A nanobody against a Solimonas porin

A lone histidine, sitting on a loop, was the only aromatic residue in this site on a porin family protein from Solimonas. The rest was mostly small or aliphatic side chains and aspartates, largely on strands. The structures and outcomes here are model predictions, and experiments might show something different.

Target sequence: MNFLKSGIAAALLVGPCLAFAATPGYLDGYYTADSKLKVHVPGAGSGDDSGDGYGLRVAAPIGDTLFVAAEYQTANLDDSDTDIDQIRAGLGFMMGEQLRFGGLAEYVHLKLDAGGGDSSTPDGYGLHGRIEFAPLPAATLYGQLGYVRVSDHGSADGLEWQVGAAYNFTPMFGAFADYRSTDLKDSDNVDIKLDDVRLGLRWNFGAM

Starting nanobody, numbered sequentially along the chain: EVQLVESGGGLVQAGGSLRLSCVASGITLDKYRVAWYRQPPGNERDWVATIYFVFDIYADSVKGRFTVSRDNAKNTLYLQMNSLEPEDTATYYCWDKYYDIWGQGTLVTVSS

Folding the sequences together gives this model.
């Protein structure tokens, strides 16, 4: 293994008694401090609702480059008393050391439950590019930009982006904050926007 | 057969109220997007109100006076029209987005 490969140089600095691993896995538990749903119907106007909730997120490395990720998030919107649940699971890759880049392909399952026995369960996929930067050993800034498509009776698709920061208090535990915006358009050009502010704690596991 | 049937139209004095109904048969009303439109005599069809999932959205000209609602058990869309004005005189249509179908319309006439 050559010392000049990205992702491996850091392992060589710690010596032969440590395992060579690219990145530890993590489990996040978080609060969705502001979860907002907006719609704009062309020629008809706009509606919005917001609320809060919580979620869990895991990322686990497979070898030096690949990772699996999964997420469950829920929120209850205040005005409509609607539950928005998200399940996401996928496979990605990251390469690099202090500056890392990669991608993620994920399955997306949404459930929107407005009560009264009716619910909507659109599902589909997301394809994302990701960048991470470690300005300090304990800190990570991250950004993600991608395309999401979901369908139920009709379909909606568009861009999703995420920015955030994580800080490790110890090698094992840290905290994070991030913001995810999903900006979809259906076949009738109805704009559907879902924004989430997330604050949470992180447990780092494995490759330590 | 798949159809939407509007009812509840009629003649009413300005300041009065009417409730329109739209009953769907042969289909279930779309849970994402159903709407009311109106066509004033001699004019183009205008949008009035939409239910988009959990959002009730209104044209500026009717906001605060009209209320759209639905009853899933009866497969019916409603339009409650209060404080009616002569300018509200029109044939009112309901529309289901998923099947892209219209009702036959119900005439509302508001006298001064």
């Amino acid at each position: 293994m050559n010392f000049l490969k990205s992702g491996i140089a850091a392992a060589l600095l710690v010596g032969p008694c440590l395992a060579f691993a690219a990145t530890p896995g993590y489990l996040d538990g978080y609060y969705t401090a502001d979860s907002k749903l907006k719609v704009h119907v062309p020629g008809a106007g706009s509606g919005d609702d917001s609320g809060d909730g919580y979620g869990l997120r895991v990322a686990a490395p497979i070898g030096d480059t690949l990772f699996v990720a999964a997420e469950y998030q829920t929120a209850n919107l205040d005005d409509s008393d609607t539950d928005i649940d998200q399940i996401r699971a996928g496979l990605g890759f990251m390469m690099g050391e202090q500056l890392r880049f990669g991608g993620l392909a994920e399955y997306v399952h949404l459930k929107l439950d407005a009560g009264g026995g009716d619910s909507s369960t659109p599902d589909g996929y997301g394809l994302h590019g990701r960048i991470e930067f470690a300005p300090l050993p304990a800190a990570t800034l991250y950004g993600q930009l991608g395309y999401v498509r979901v369908s139920d009776h009709g379909s909606a698709d568009g861009l999703e982006w995420q920015v955030g920061a994580a800080y490790n208090f110890t090698p094992m535990f840290g905290a994070f904050a991030d913001y995810r915006s999903t900006d979809l358009k259906d076949s009738d050009n109805v704009d559907i926007k879902l924004d989430d502010v997330r604050l949470g704690l992180r447990w780092n596991f494995g490759a330590m | 057969e798949v159809q939407l049937v509007e009812s509840g139209g009629g003649l009413v004095q300005a300041g009065g109220s009417l409730r329109l109904s739209c009953v769907a048969s042969g289909i279930t009303l779309d849970k994402y997007r159903v709407a009311w439109y109106r066509q004033p005599p001699g004019n183009e069809r205008d949008w009035v109100a939409t239910i988009y999932f959990v959002f009730d959205i209104y044209a500026d000209s009717v906001k605060g006076r009209f209320t759209v609602s639905r009853d899933n058990a009866k497969n019916t869309l409603y339009l409650q029209m209060n404080s009616l004005e002569p300018e509200d005189t029109a044939t009112y249509y309901c529309w289901d987005k998923y099947y892209d179908i219209w009702g036959q319309g119900t005439l509302v006439t508001v006298s001064s």

At the start, the binder's CDR2 laid Y52, F53, F55 and I57 across the target's strands. CDR1 met the target's S119, S120 and V41, and CDR3 reached its D188 and that histidine, H153. Each mutant was built on and compared with the template, meaning the best design so far. Edited positions are always the binder's, and the residues they contact are the target's.

The first mutant, Y32R+Y52W+F53A+F55L, scored far below the template. Y32 had hydrogen-bonded to S120 and D152, Y52 to D186, while F53 leaned on L112 and F55 covered L37, V39 and G47 through D49. The mutant could not be placed reliably, so its contacts were unknown. Changing so many aromatics together may have disrupted the hydrophobic fit.

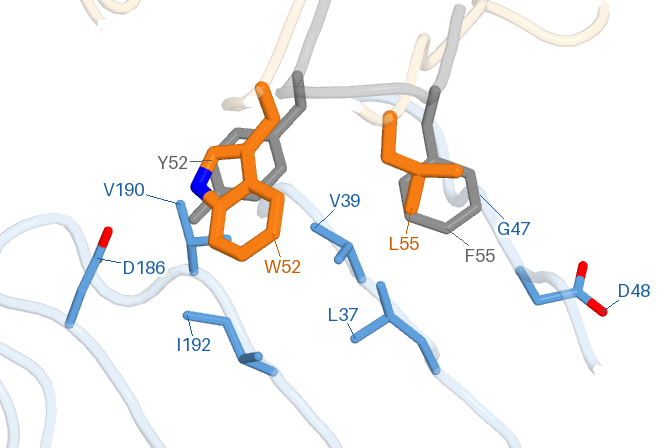
F55L and Y52W near L37, V39 and D186, with old side chains gray, new ones orange and target residues blue. The close-ups each come from a single predicted structure, whose polar contacts are dashed; the description keeps to bonds found in a majority of the models.

With K31I+T50V+I57F+Y98L, computed binding went up sharply. In CDR1, I31 traded lysine's hydrogen bond to the S119 backbone for packing along D118, S119 and S120. In CDR2, F57 kept isoleucine's contacts with G45 and S46 and added V41 and A44, plausibly because a flat ring lies well over such small residues. V50 lost threonine's faint touch on A44, L98 stayed against H153, and Y32 lost its bond to D152. No single edit could take the credit, and all four entered the template.

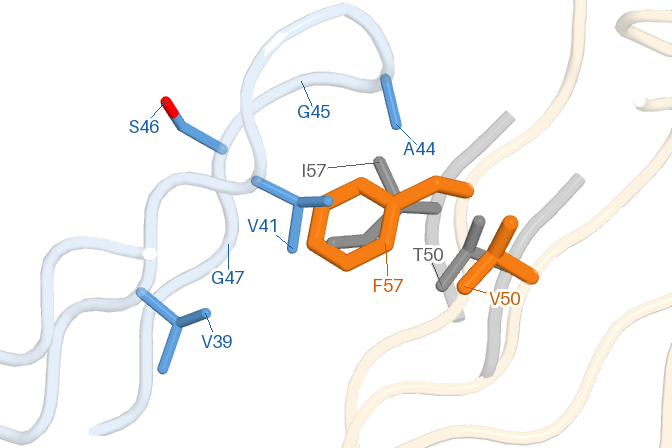
I57F and T50V with the target's V41, A44, G45 and S46.

Predicted affinity fell steeply for I31W+R33G+Y52R+Y58W. W31 left S119 and S120 for L112 and A114 and hydrogen-bonded to D118. R52 formed salt bridges with D186 and D188 but gave up tyrosine's contact with V39. G33 lost the salt bridge that R33 made with D188 in the template, and position 58 stayed off the target. The new polar bonds, which must compete with water, apparently did not cover the losses.

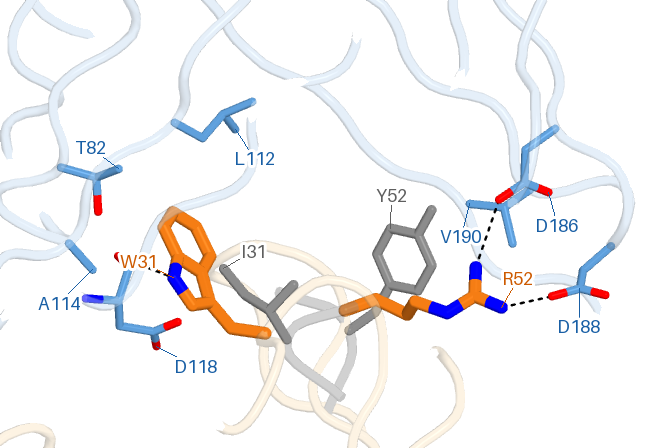
I31W and Y52R among the target's L112, D118, D186 and D188.

Y32H+F55Y sent computed binding well down. H32 kept the hydrogen bond to S120 but not the packing against it. Y55 still covered V39, G47 and D48, yet lost L37 and D49. Its added hydroxyl found no partner and may have sat poorly beside the aliphatic side chains.

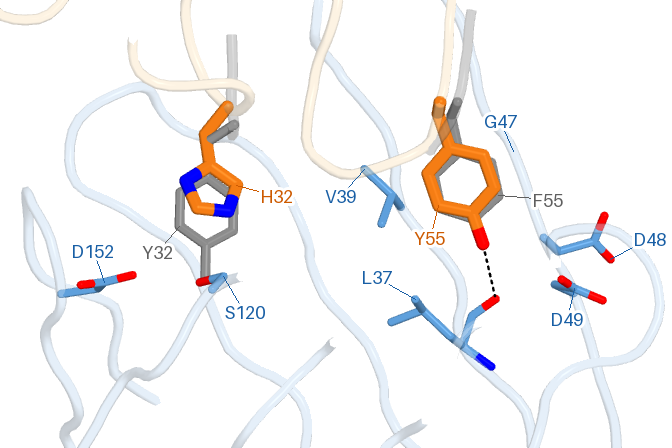
F55Y and Y32H beside the target's L37, V39, D49 and S120.

I31V+R33Q+F53Y+Y58E scored below the template. The shorter V31 only grazed S119 and S120, and neutral Q33 lost the salt bridge to D188, while the binder's framework R70 lost one to D118. Y53 gained backbone hydrogen bonds at L112 and D118 but let go of L37 and A114. E58 made no lasting contact. Thinner packing and lost charge pairs could both have contributed.

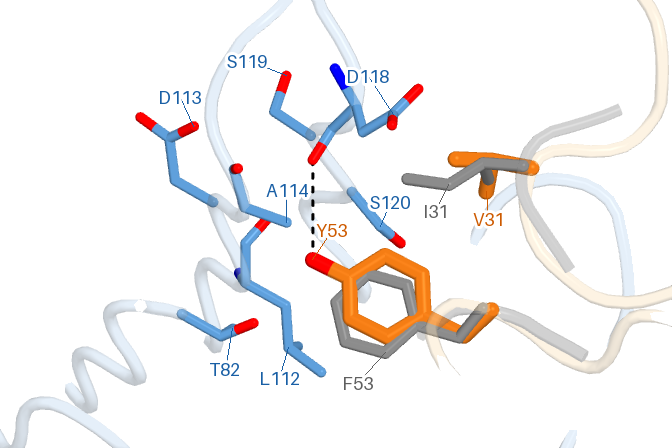
F53Y and I31V with the target's T82, L112, A114 and D118.

For Y32W+R33Y, predicted affinity rose. The larger W32 preserved the hydrogen bond and packing at S120 and also reached L112. Y33 rested against D188 where arginine had paired with its charge. That salt bridge was evidently dispensable in this setting, and broader ring surfaces may have made up for it. Both edits were carried forward.

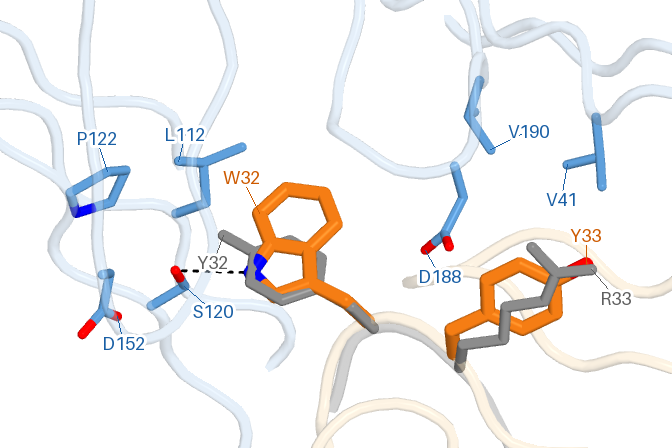
Y32W and R33Y near the target's L112, S120 and D188.

V34T+L98F took computed binding up. Position 34 had no stable contact before or after. In CDR3, F98 lay against H153 as leucine had, and a ring may suit the imidazole better, although the contacts did not establish that. Elsewhere, the binder's F53 gained D118, its N72 bonded to the G116 backbone, and W32 slipped off L112. This mutant became the template.

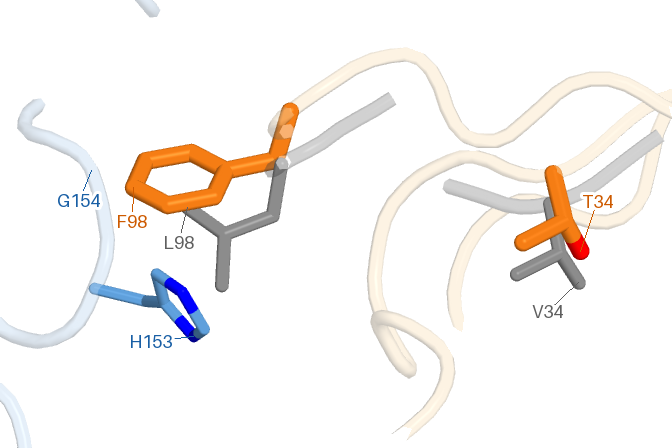
L98F and V34T, shown with the target's H153 and G154.

The mutant I31K+W32Y+Y33R+F98R scored far below that template. Three edits restored the starting CDR1 residues. K31 lost the packing against D118, and Y32 only brushed S120 and D152. R33 recovered its salt bridge to D188 but surrendered V41 and V190, which Y33 covered in this template. R98 remained against H153. Even on an acidic site, added positive charge seemed a poor exchange for close packing.

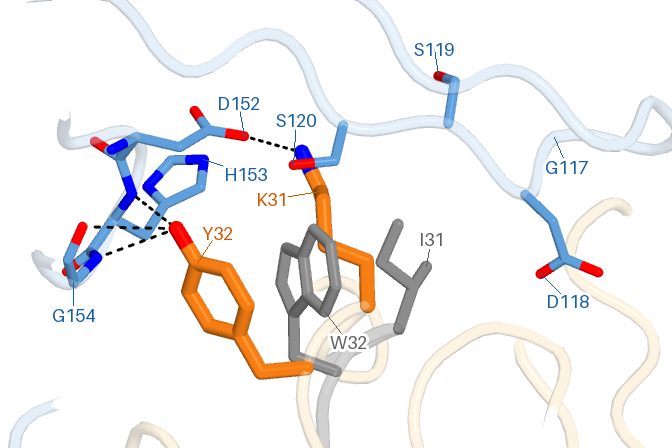
I31K and W32Y alongside the target's D118, S119, S120 and D152.

Predicted affinity fell a long way with F55R+F57Y. The two phenylalanines had covered the strand surface from L37 to D49, and the mutant yielded no trustworthy arrangement on the target. Arginine might have paired with D48 or D49, but it would also have brought charge up to L37 and V39, a possible reason for the drop.

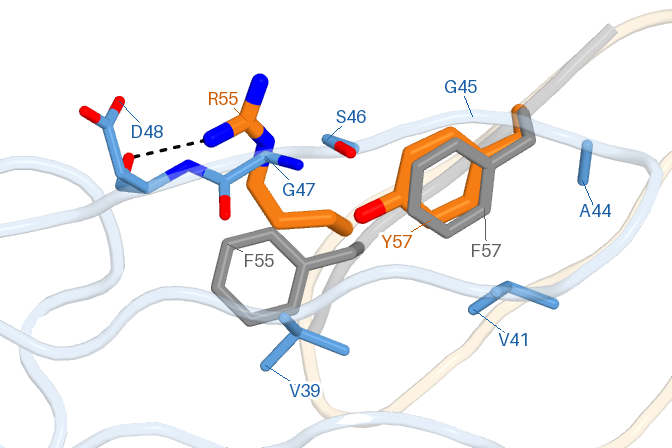
F57Y and F55R by the target's V39, V41, G45 and D48.

W32N+F55L drove computed binding far down. N32 lost S120 and merely skimmed H153, while L55 retained only L37 from phenylalanine's broad footprint. The binder settled differently, with I31 leaving D118 and F53 leaving T82 and A114. Leucine is hydrophobic too, so the size and flatness of the ring may matter at 55, though the loss of tryptophan confounded that reading.

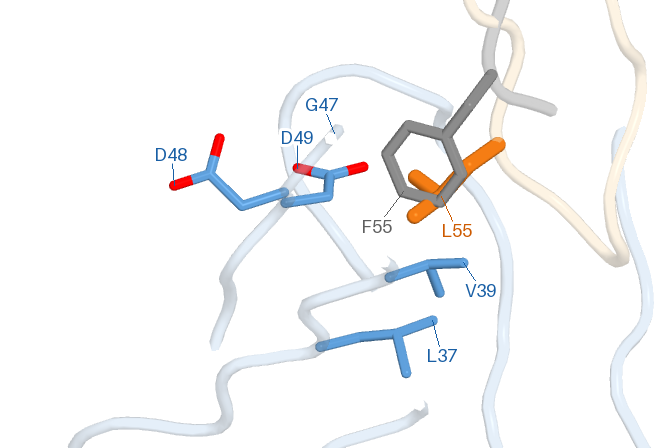
F55L with the target's L37, V39, G47, D48 and D49.

F53R+V54P+K97G+Y99F came in far below the template. R53 made a salt bridge with D118 at the expense of packing against T82, L112 and A114. P54 kept S80 and added L37. In CDR3, G97 lost the salt bridge to D188, and F99, lacking a hydroxyl, lost tyrosine's hydrogen bond to H153. The binder's W32 also lost its bond to S120, so the damage may have been spread over all three loops.

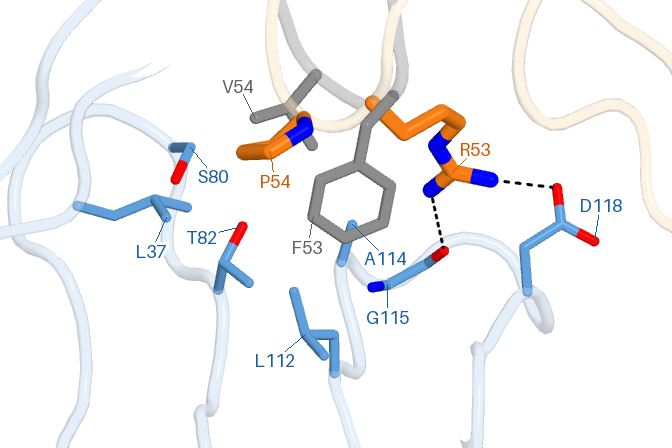
F53R and V54P among the target's S80, T82, L112 and D118.

With Y52S+V54Y, predicted affinity fell heavily. Y52 had lain over V39, V41, V190 and I192 while bonding to D186, whereas serine hardly reached V39. Y54 left S80 for L37, V39, L112 and I192, partly taking over the vacated surface. But the binder moved, and CDR1 lost contacts along D118 to S120. A ring two positions along was apparently no substitute.

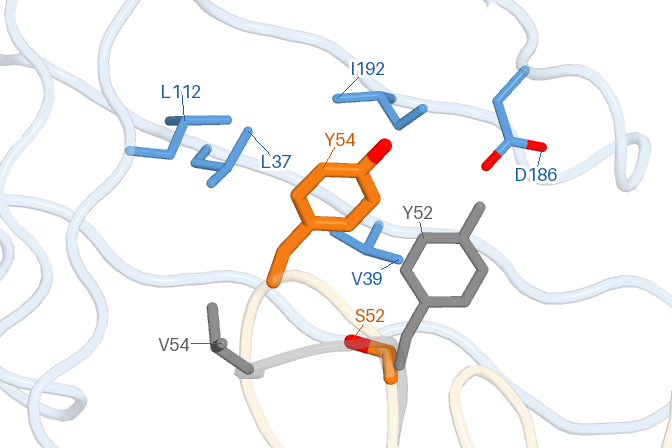
V54Y and Y52S near the target's V39, L112 and I192, with the old binder overlaid on the new pose.

Computed binding went down markedly for F55L+F98S. This time L55 held only V39, and the small S98 no longer reached H153. The binder's F53 also came off A114 and D118. Again leucine covered little of what phenylalanine had, though again it was not the only edit.

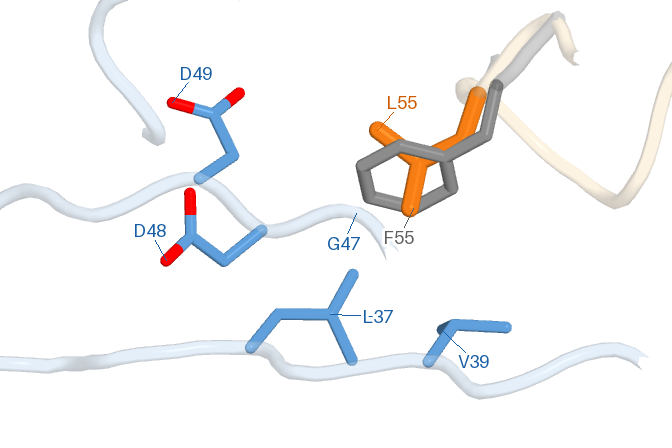
F55L against the target's L37, V39 and G47 through D49.

Y33M+Y52M+F57Y+Y99Q scored well below the template. M33 kept only a glancing contact with V41, and M52 held V39 and V41 but lost V190, I192 and the bond to D186. Y57 hydrogen-bonded to the G47 backbone while giving up V41 and A44, and Q99 lost H153. Flexible methionines probably could not span the strands as the tyrosines had.

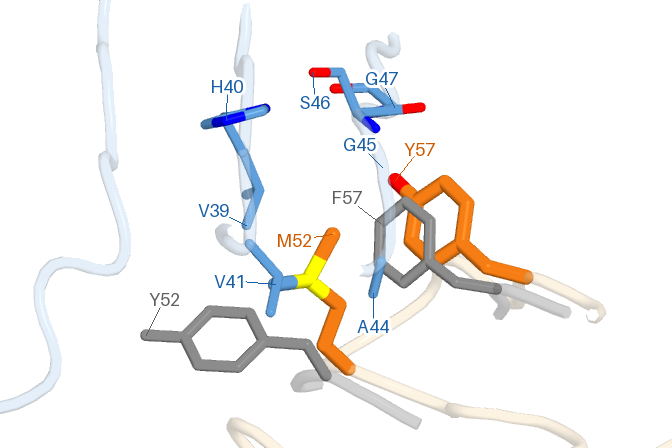
F57Y and Y52M with the target's V39, V41, G45 and G47.

W32P+Y52T brought a large fall in predicted affinity. P32 lost S120 altogether, and T52 made only slight contact with V39 and V41. The binder repositioned, with Y33 taking over the hydrogen bond to D186 and I31 leaving D118 and S119. That bond alone seemingly could not replace the packing of the lost rings.

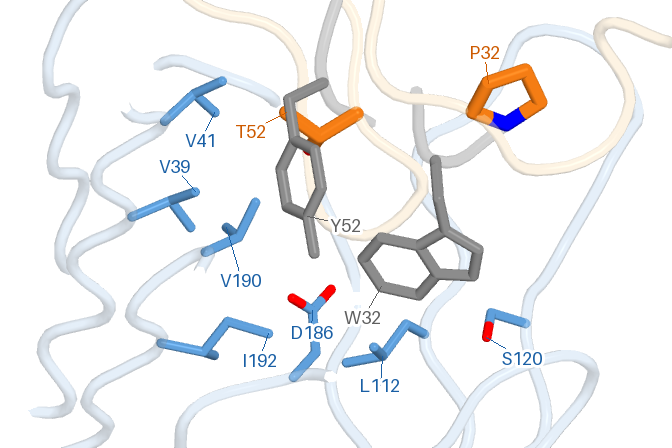
Y52T and W32P near the target's V39, V41, S120 and D186.

The best design was therefore the template reached with V34T+L98F. It differed from the start by K31I+Y32W+R33Y+V34T+T50V+I57F+Y98F, scored far above it, and had a confidently predicted interface.

Final sequence: EVQLVESGGGLVQAGGSLRLSCVASGITLDIWYTAWYRQPPGNERDWVAVIYFVFDFYADSVKGRFTVSRDNAKNTLYLQMNSLEPEDTATYYCWDKFYDIWGQGTLVTVSS

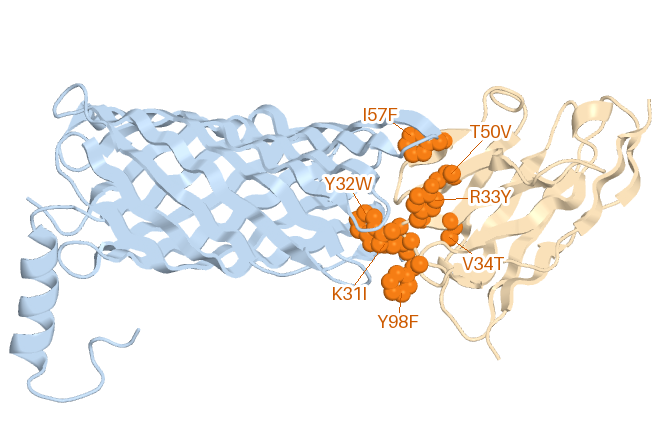
The final complex, with the target pale blue, the binder pale orange and side chains that differ from the start as orange spheres.

The predictions favored aromatic rings spread over this target's low, partly hydrophobic strands. In CDR2, that meant tyrosine at 52, covering the valines and I192 while bonding to D186, and phenylalanines at 53 by L112, at 55 over L37, V39 and G47, and at 57 over V41 and A44 to S46. In CDR1 they favored isoleucine at 31 along D118 and S119, tryptophan at 32 on S120, and tyrosine at 33 over V41, D188 and V190. The target's H153 was met by F98 and the hydroxyl of Y99, while the binder's K97 paired with D188 and its R70 and N72 with D118.

They disfavored replacing Y52 or F55, shrinking W32, and trading rings for arginines to reach the aspartates. Since every mutant combined edits, these are patterns across the run, and no position was tested alone.